# An antibody Fv against the repressor PagR

The starting design is an antibody Fv modelled against the transcriptional repressor PagR from Peptoniphilus. Every structure and outcome here is a computational prediction, untested by experiment.

Target sequence: MKKKIDKLENTAELLKVMAHPIRLRIVKNLIDNGPANVGSMQAKFHIPQPTVSSHLGKLRRAGILIANRNGTEIYYKVENEFILRLAKTLFKN

Starting design: VH: QVQLVQSGAEVKKPGASVKVSCKGSGYTFTRSEIHWVRQAPGQRLEWIGEIIPGYHWTKYNQKFKGRVTLTVDISASTAYMELSSLRSEDTAVYYCARIGYWGISSDYTEIWGQGTLVTVSS VL: DVVMTQSPLSLPVTPGEPASISCRSSQSLYNRYNYANLNWYLQKPGQSPQLLIYGVDLRYSGVPDRFSGSGSGTDFTLKISRVEAEDVGVYYCMQSTQDPRTFGQGTKVEIK

Numbering runs sequentially along each chain, without an antibody numbering scheme. Heavy-chain CDR-H2 lies across target Pro35 and the strands bearing Asn68, Tyr75 and Lys77. CDR-H3 meets the target helices around Ile31 and Lys88, while the light chain covers target Asn80 to Arg85 and reaches toward Leu14 and Ala62.

Each variant is built from and compared with the reference, the best design so far.

## Heavy-chain packing and the light-chain rim

The first variant combines heavy-chain p.Ile52Glu and p.Tyr101Val. The isoleucine rests on target Pro35 and Lys77, the tyrosine on target Leu84. The pair leaves the Fv a far weaker predicted binder. No reliable pose emerges, so lost hydrophobic packing is only a plausible explanation.

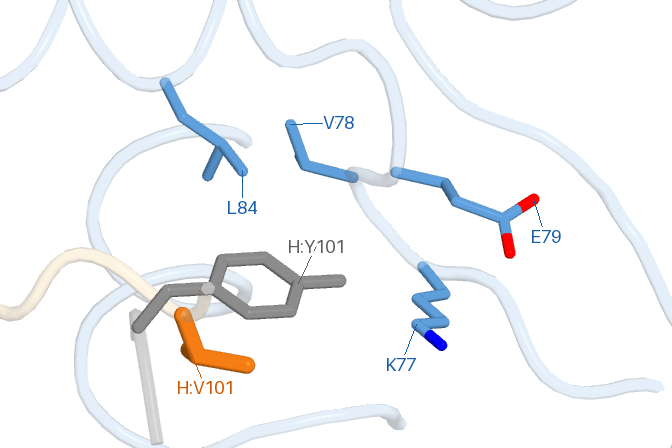
Heavy-chain p.Tyr101Val, with the old side chain gray, the new one orange, and target Lys77, Val78, Glu79 and Leu84 blue. The close-ups each come from a single predicted structure, whose polar contacts are dashed; the text goes by what most predictions agree on, which may be fewer bonds.

Light-chain p.Arg32Glu and p.Leu58Trp replace an arginine hydrogen-bonded to target Asn10 and Arg61 and a leucine against target Arg85. They leave predicted binding about unchanged and are not kept. The glutamate grazes target Arg61, and the tryptophan meets target Lys7 and Phe82, suggesting a rim that tolerates exchanged contacts.

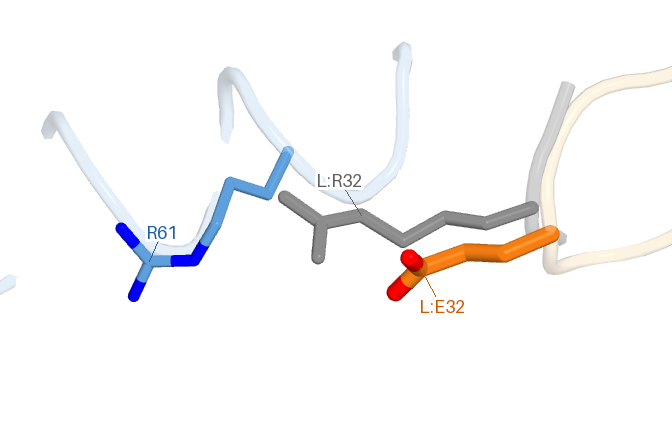
Light-chain p.Arg32Glu beside target Arg61, with the old binder overlaid on the new pose.

Light-chain p.Tyr35Pro and p.Leu58Thr change that same leucine and a tyrosine that covers target Asn80, Glu81 and Phe82 and hydrogen-bonds to Arg85. The computed verdict is improved binding, and this becomes the reference. The proline makes no steady contact here, the threonine hydrogen-bonds to target Arg85, and heavy-chain Asp107 gains a salt bridge to target Lys88. A less bulky, stiffer CDR-L1 may seat better, though neither substitution is tested alone.

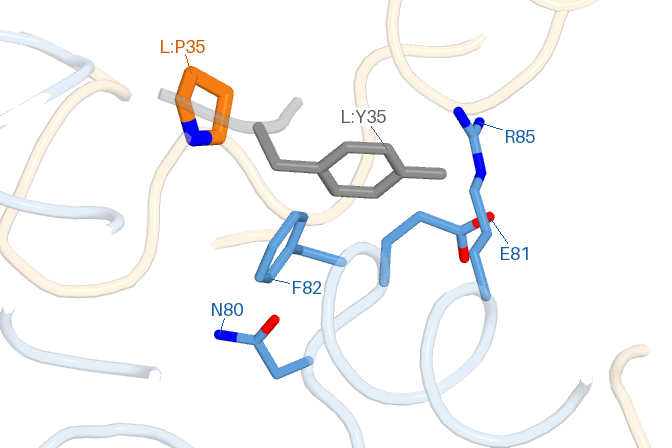
Light-chain p.Tyr35Pro with target Asn80, Glu81, Phe82 and Arg85.

## CDR-H3 and its neighbours

Heavy-chain p.Lys59Tyr and p.Trp102Asn replace a lysine against target Asn68 and a tryptophan over target Gly34 and Pro35. Taken together, they appear to strongly disfavor modelled binding. The Fv cannot be placed with confidence, perhaps because asparagine cannot cover the target loop as a broad ring does.

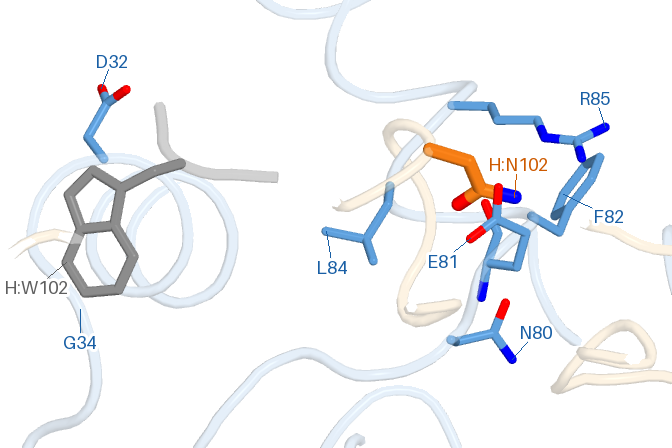
Heavy-chain p.Trp102Asn overlaid on the earlier pose, with target residues including Asp32, Gly34 and Leu84.

Heavy-chain p.Ser105Asn and p.Tyr108Lys alter two residues with no steady target contact. With them, the Fv is predicted to bind more tightly, and both are carried forward. The asparagine only brushes target Lys92 and Asn93, while the lysine forms a salt bridge with target Glu81. That charge pairing is a likely contributor, although contacts elsewhere also rearrange.

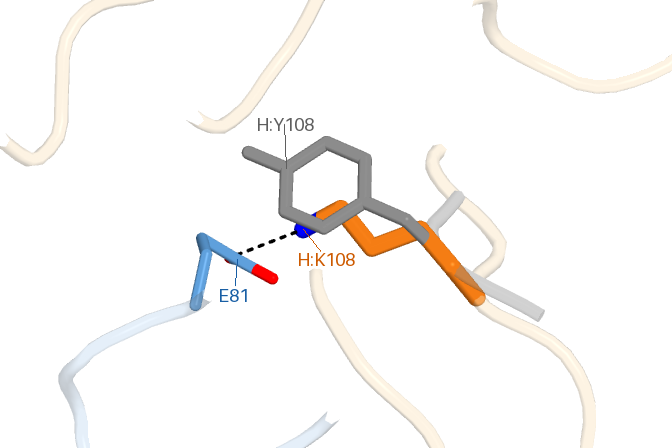
Heavy-chain p.Tyr108Lys beside target Glu81.

Heavy-chain p.Lys108His changes this lysine, while light-chain p.Asn34Arg replaces an asparagine hydrogen-bonded to the backbone of target Ala62 and Gly63. The pair leaves a weaker predicted binder. The histidine scarcely reaches target Glu81, and the arginine sits near target Lys7. Losing a salt bridge and bringing positive charges together could both cost.

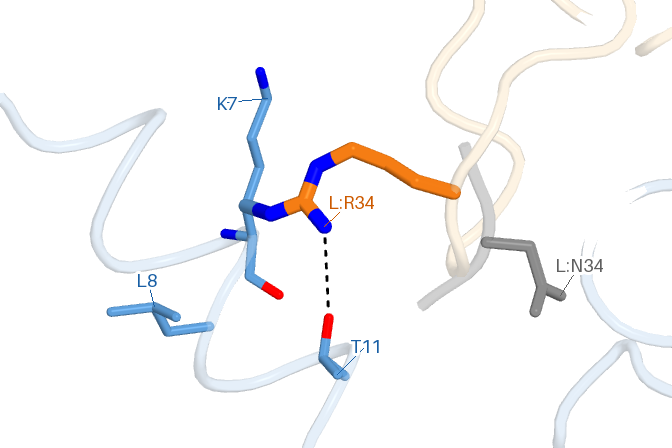
Light-chain p.Asn34Arg with target Lys7, Leu8 and Thr11, the old binder overlaid on the new pose.

Heavy-chain p.Ser106Asp comes with light-chain p.Tyr54Asp. The serine's backbone hydrogen-bonds to target Lys88, and the framework tyrosine lies against target Glu81. These substitutions greatly weaken predicted binding. There is no dependable pose to inspect, but an aspartate near target Glu81 could replace packing with repulsion.

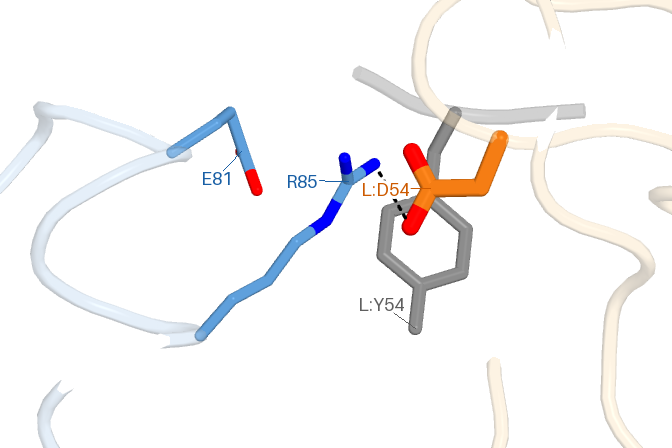
Light-chain p.Tyr54Asp with target Glu81 and Arg85.

## The target's strands

Heavy-chain p.Glu33Tyr and p.Lys59Thr replace the salt-bridge partner of target Lys77 and the lysine against target Asn68. The computed verdict is sharply reduced binding. The tyrosine rests on target Pro35 and Lys77, and the threonine hydrogen-bonds to target Asn68 and Tyr75. However, the pose shifts, and hydrogen bonds to the backbone of target Asp32 and Asn33 disappear. The local gains apparently do not repay that disruption.

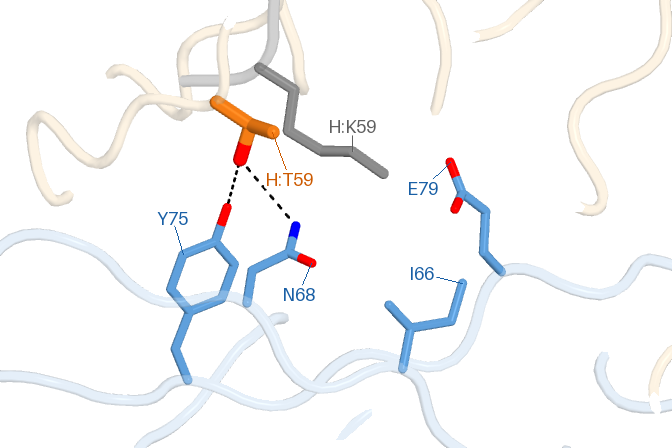
Heavy-chain p.Lys59Thr with target Ile66, Asn68, Tyr75 and Glu79.

## CDR-L1 and the heavy-chain loops

Heavy-chain p.Ser106Arg and light-chain p.Pro35Gly change the serine at target Lys88 and the proline, which in this reference touches target Phe82 and makes a backbone hydrogen bond to Asn80. Together they appear to disfavor modelled binding. Both new residues merely skim those partners, and light-chain Asn34 loses contacts, as might happen if glycine loosens the loop.

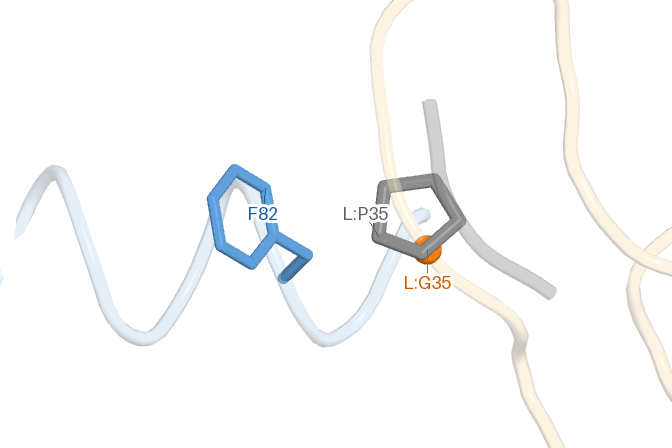
Light-chain p.Pro35Gly beside target Phe82.

Light-chain p.Arg32Trp and p.Asn37Tyr replace an arginine contacting target Arg61 and Ala62 and an asparagine that touches target Asn80 and hydrogen-bonds to the Glu81 backbone. With them, the Fv is expected to bind much less tightly. The tryptophan hardly meets target Glu9 and Asn10, while the tyrosine keeps the backbone bond and adds one to target Asn80. These contacts explain the large drop poorly, though crowding is possible.

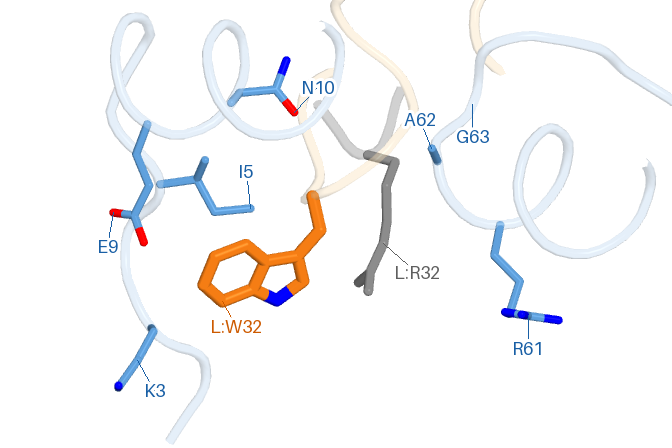
Light-chain p.Arg32Trp with target residues including Glu9, Asn10, Arg61 and Ala62.

Light-chain p.Tyr33Ala and p.Thr58Leu replace a tyrosine spread over target Asn10, Glu13, Leu14 and Ala62 and the threonine bonded to target Arg85. They leave a stronger predicted binder, which becomes the reference. The alanine lightly touches target Leu14 and Ala62, and the restored leucine rests against target Arg85. Despite its contacts, the large ring may have hindered seating elsewhere.

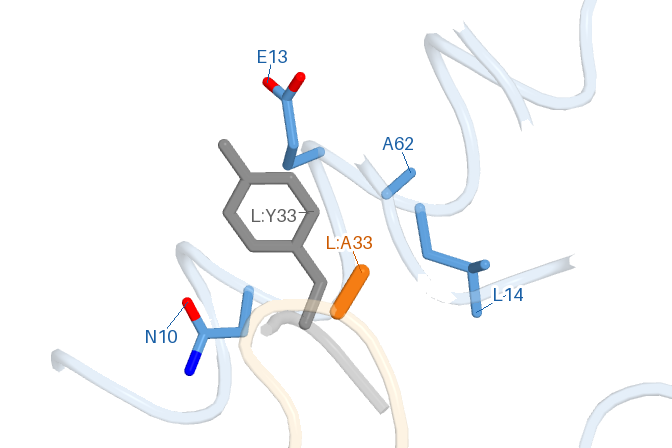
Light-chain p.Tyr33Ala with target Asn10, Glu13, Leu14 and Ala62.

Light-chain p.Ala33Leu and p.Asn37Leu change that alanine and the asparagine bonded to target Glu81. They weaken predicted binding. Light-chain Leu33 fills the former tyrosine's site, but Leu37 has no polar side chain to keep the hydrogen bond, and light-chain Pro35 loses its bond to target Asn80. Extra rim packing seems a poor trade for these bonds.

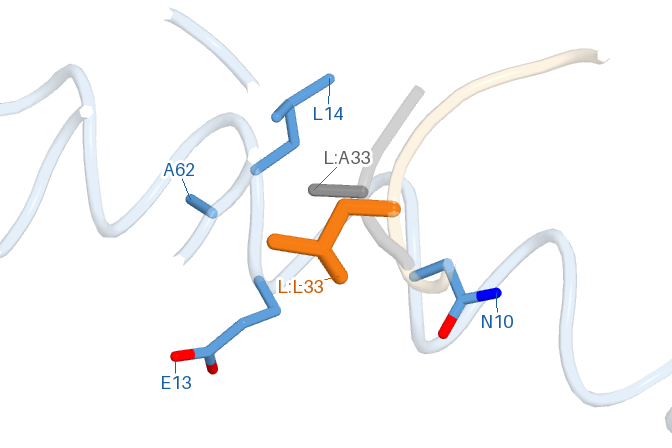
Light-chain p.Ala33Leu with target Asn10, Glu13, Leu14 and Ala62.

Heavy-chain p.Arg31Asn and light-chain p.Asn37His replace residues hydrogen-bonded to the target backbone at Asp32 and Glu81, respectively. The computed verdict is greatly reduced binding. The new asparagine has no steady partner, and the histidine lies against target Glu79 and Glu81 without the bond. Losing an anchor on each chain probably matters.

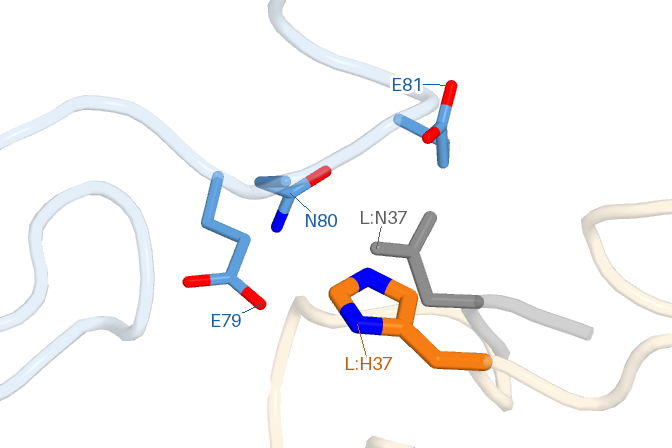
Light-chain p.Asn37His with target Glu79, Asn80 and Glu81.

Heavy-chain p.Gly103Ala and light-chain p.Ala33Gly change a glycine bonded backbone to backbone with target Ile31 and the alanine near target Leu14 and Ala62. As a pair, they appear to disfavor modelled binding. The new glycine remains marginal, while the new alanine touches target Ile31 without the hydrogen bond. Its CDR-H3 neighbours lose contacts with target Asp32, Gly34 and Pro35, suggesting that even a methyl group displaces the loop.

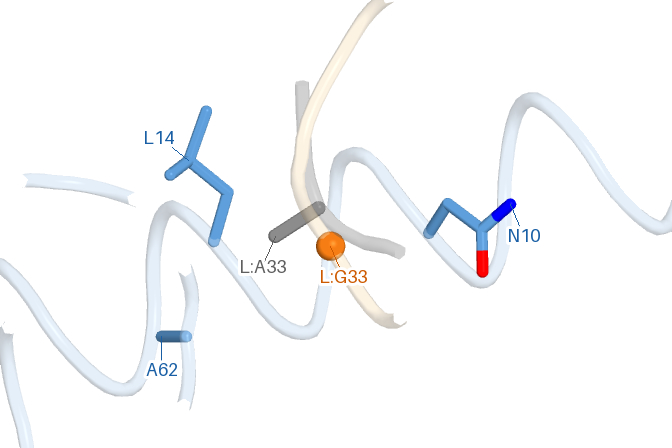
Light-chain p.Ala33Gly with target Asn10, Leu14 and Ala62.

Heavy-chain p.Glu33Ser and light-chain p.Asn31Leu replace the glutamate paired with target Lys77 and an asparagine without steady contacts. With them, the Fv is predicted to bind about as tightly, and the reference stands. The serine barely reaches target Lys77, and the leucine finds no lasting partner. Heavy-chain Glu50 takes over the salt bridge, which may compensate.

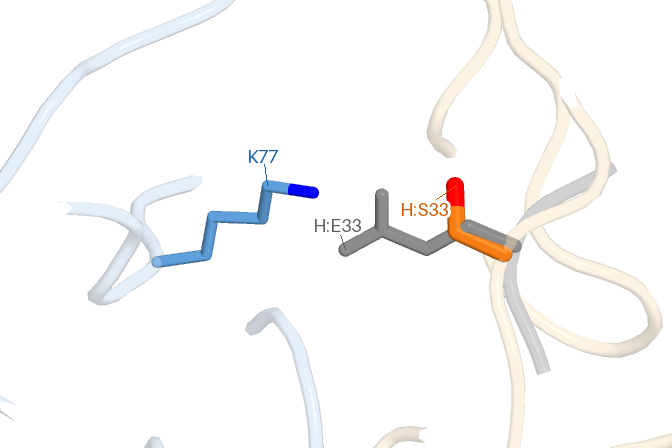
Heavy-chain p.Glu33Ser beside target Lys77.

## The whole interface

The best design carries heavy-chain p.Ser105Asn and p.Tyr108Lys with light-chain p.Tyr33Ala and p.Tyr35Pro, while light-chain position 58 is back to leucine. Its predicted binding is far better than the starting design's, and its interface is modelled with moderate confidence.

Final design: VH: QVQLVQSGAEVKKPGASVKVSCKGSGYTFTRSEIHWVRQAPGQRLEWIGEIIPGYHWTKYNQKFKGRVTLTVDISASTAYMELSSLRSEDTAVYYCARIGYWGINSDKTEIWGQGTLVTVSS VL: DVVMTQSPLSLPVTPGEPASISCRSSQSLYNRANPANLNWYLQKPGQSPQLLIYGVDLRYSGVPDRFSGSGSGTDFTLKISRVEAEDVGVYYCMQSTQDPRTFGQGTKVEIK

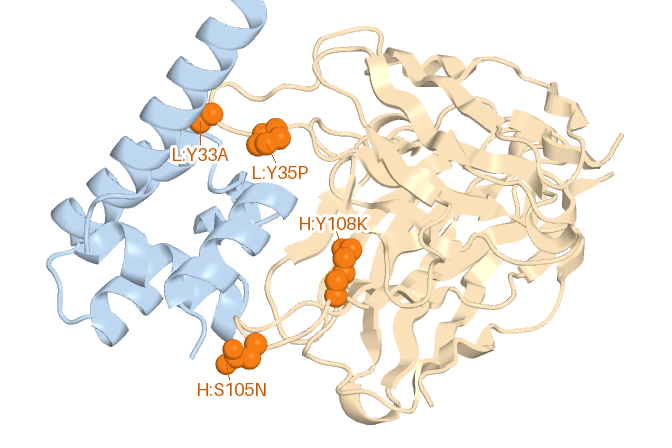
The final complex, with the target pale blue, the binder pale orange and side chains that differ from the start as orange spheres.

Because substitutions come in pairs, preferences at single positions remain inferences. On the heavy chain, the predictions favor hydrophobic cover for target Pro35 and its surroundings from Ile52, Tyr55, Trp57 and Trp102, with Tyr101 against target Leu84. They also favor heavy-chain Arg31, Gly103 and Ile104 hydrogen-bonding to target Ile31 and Asp32, and keeping heavy-chain Lys59 and Ser106. Target Lys77 appears to want an acidic partner, from heavy-chain position 33 or 50.

Around target Glu81, the favored arrangement combines a positive charge from heavy-chain Lys108, aromatic packing from light-chain Tyr54 and a hydrogen bond from the compact light-chain Asn37. CDR-L1 fares best with a small alanine at 33 and a rigid proline at 35.

The predictions argue against placing like charges near target Glu81 or Lys7, shrinking heavy-chain Tyr101 or Trp102, enlarging heavy-chain Gly103 or light-chain Asn37, and adding contacts at the expense of backbone hydrogen bonds.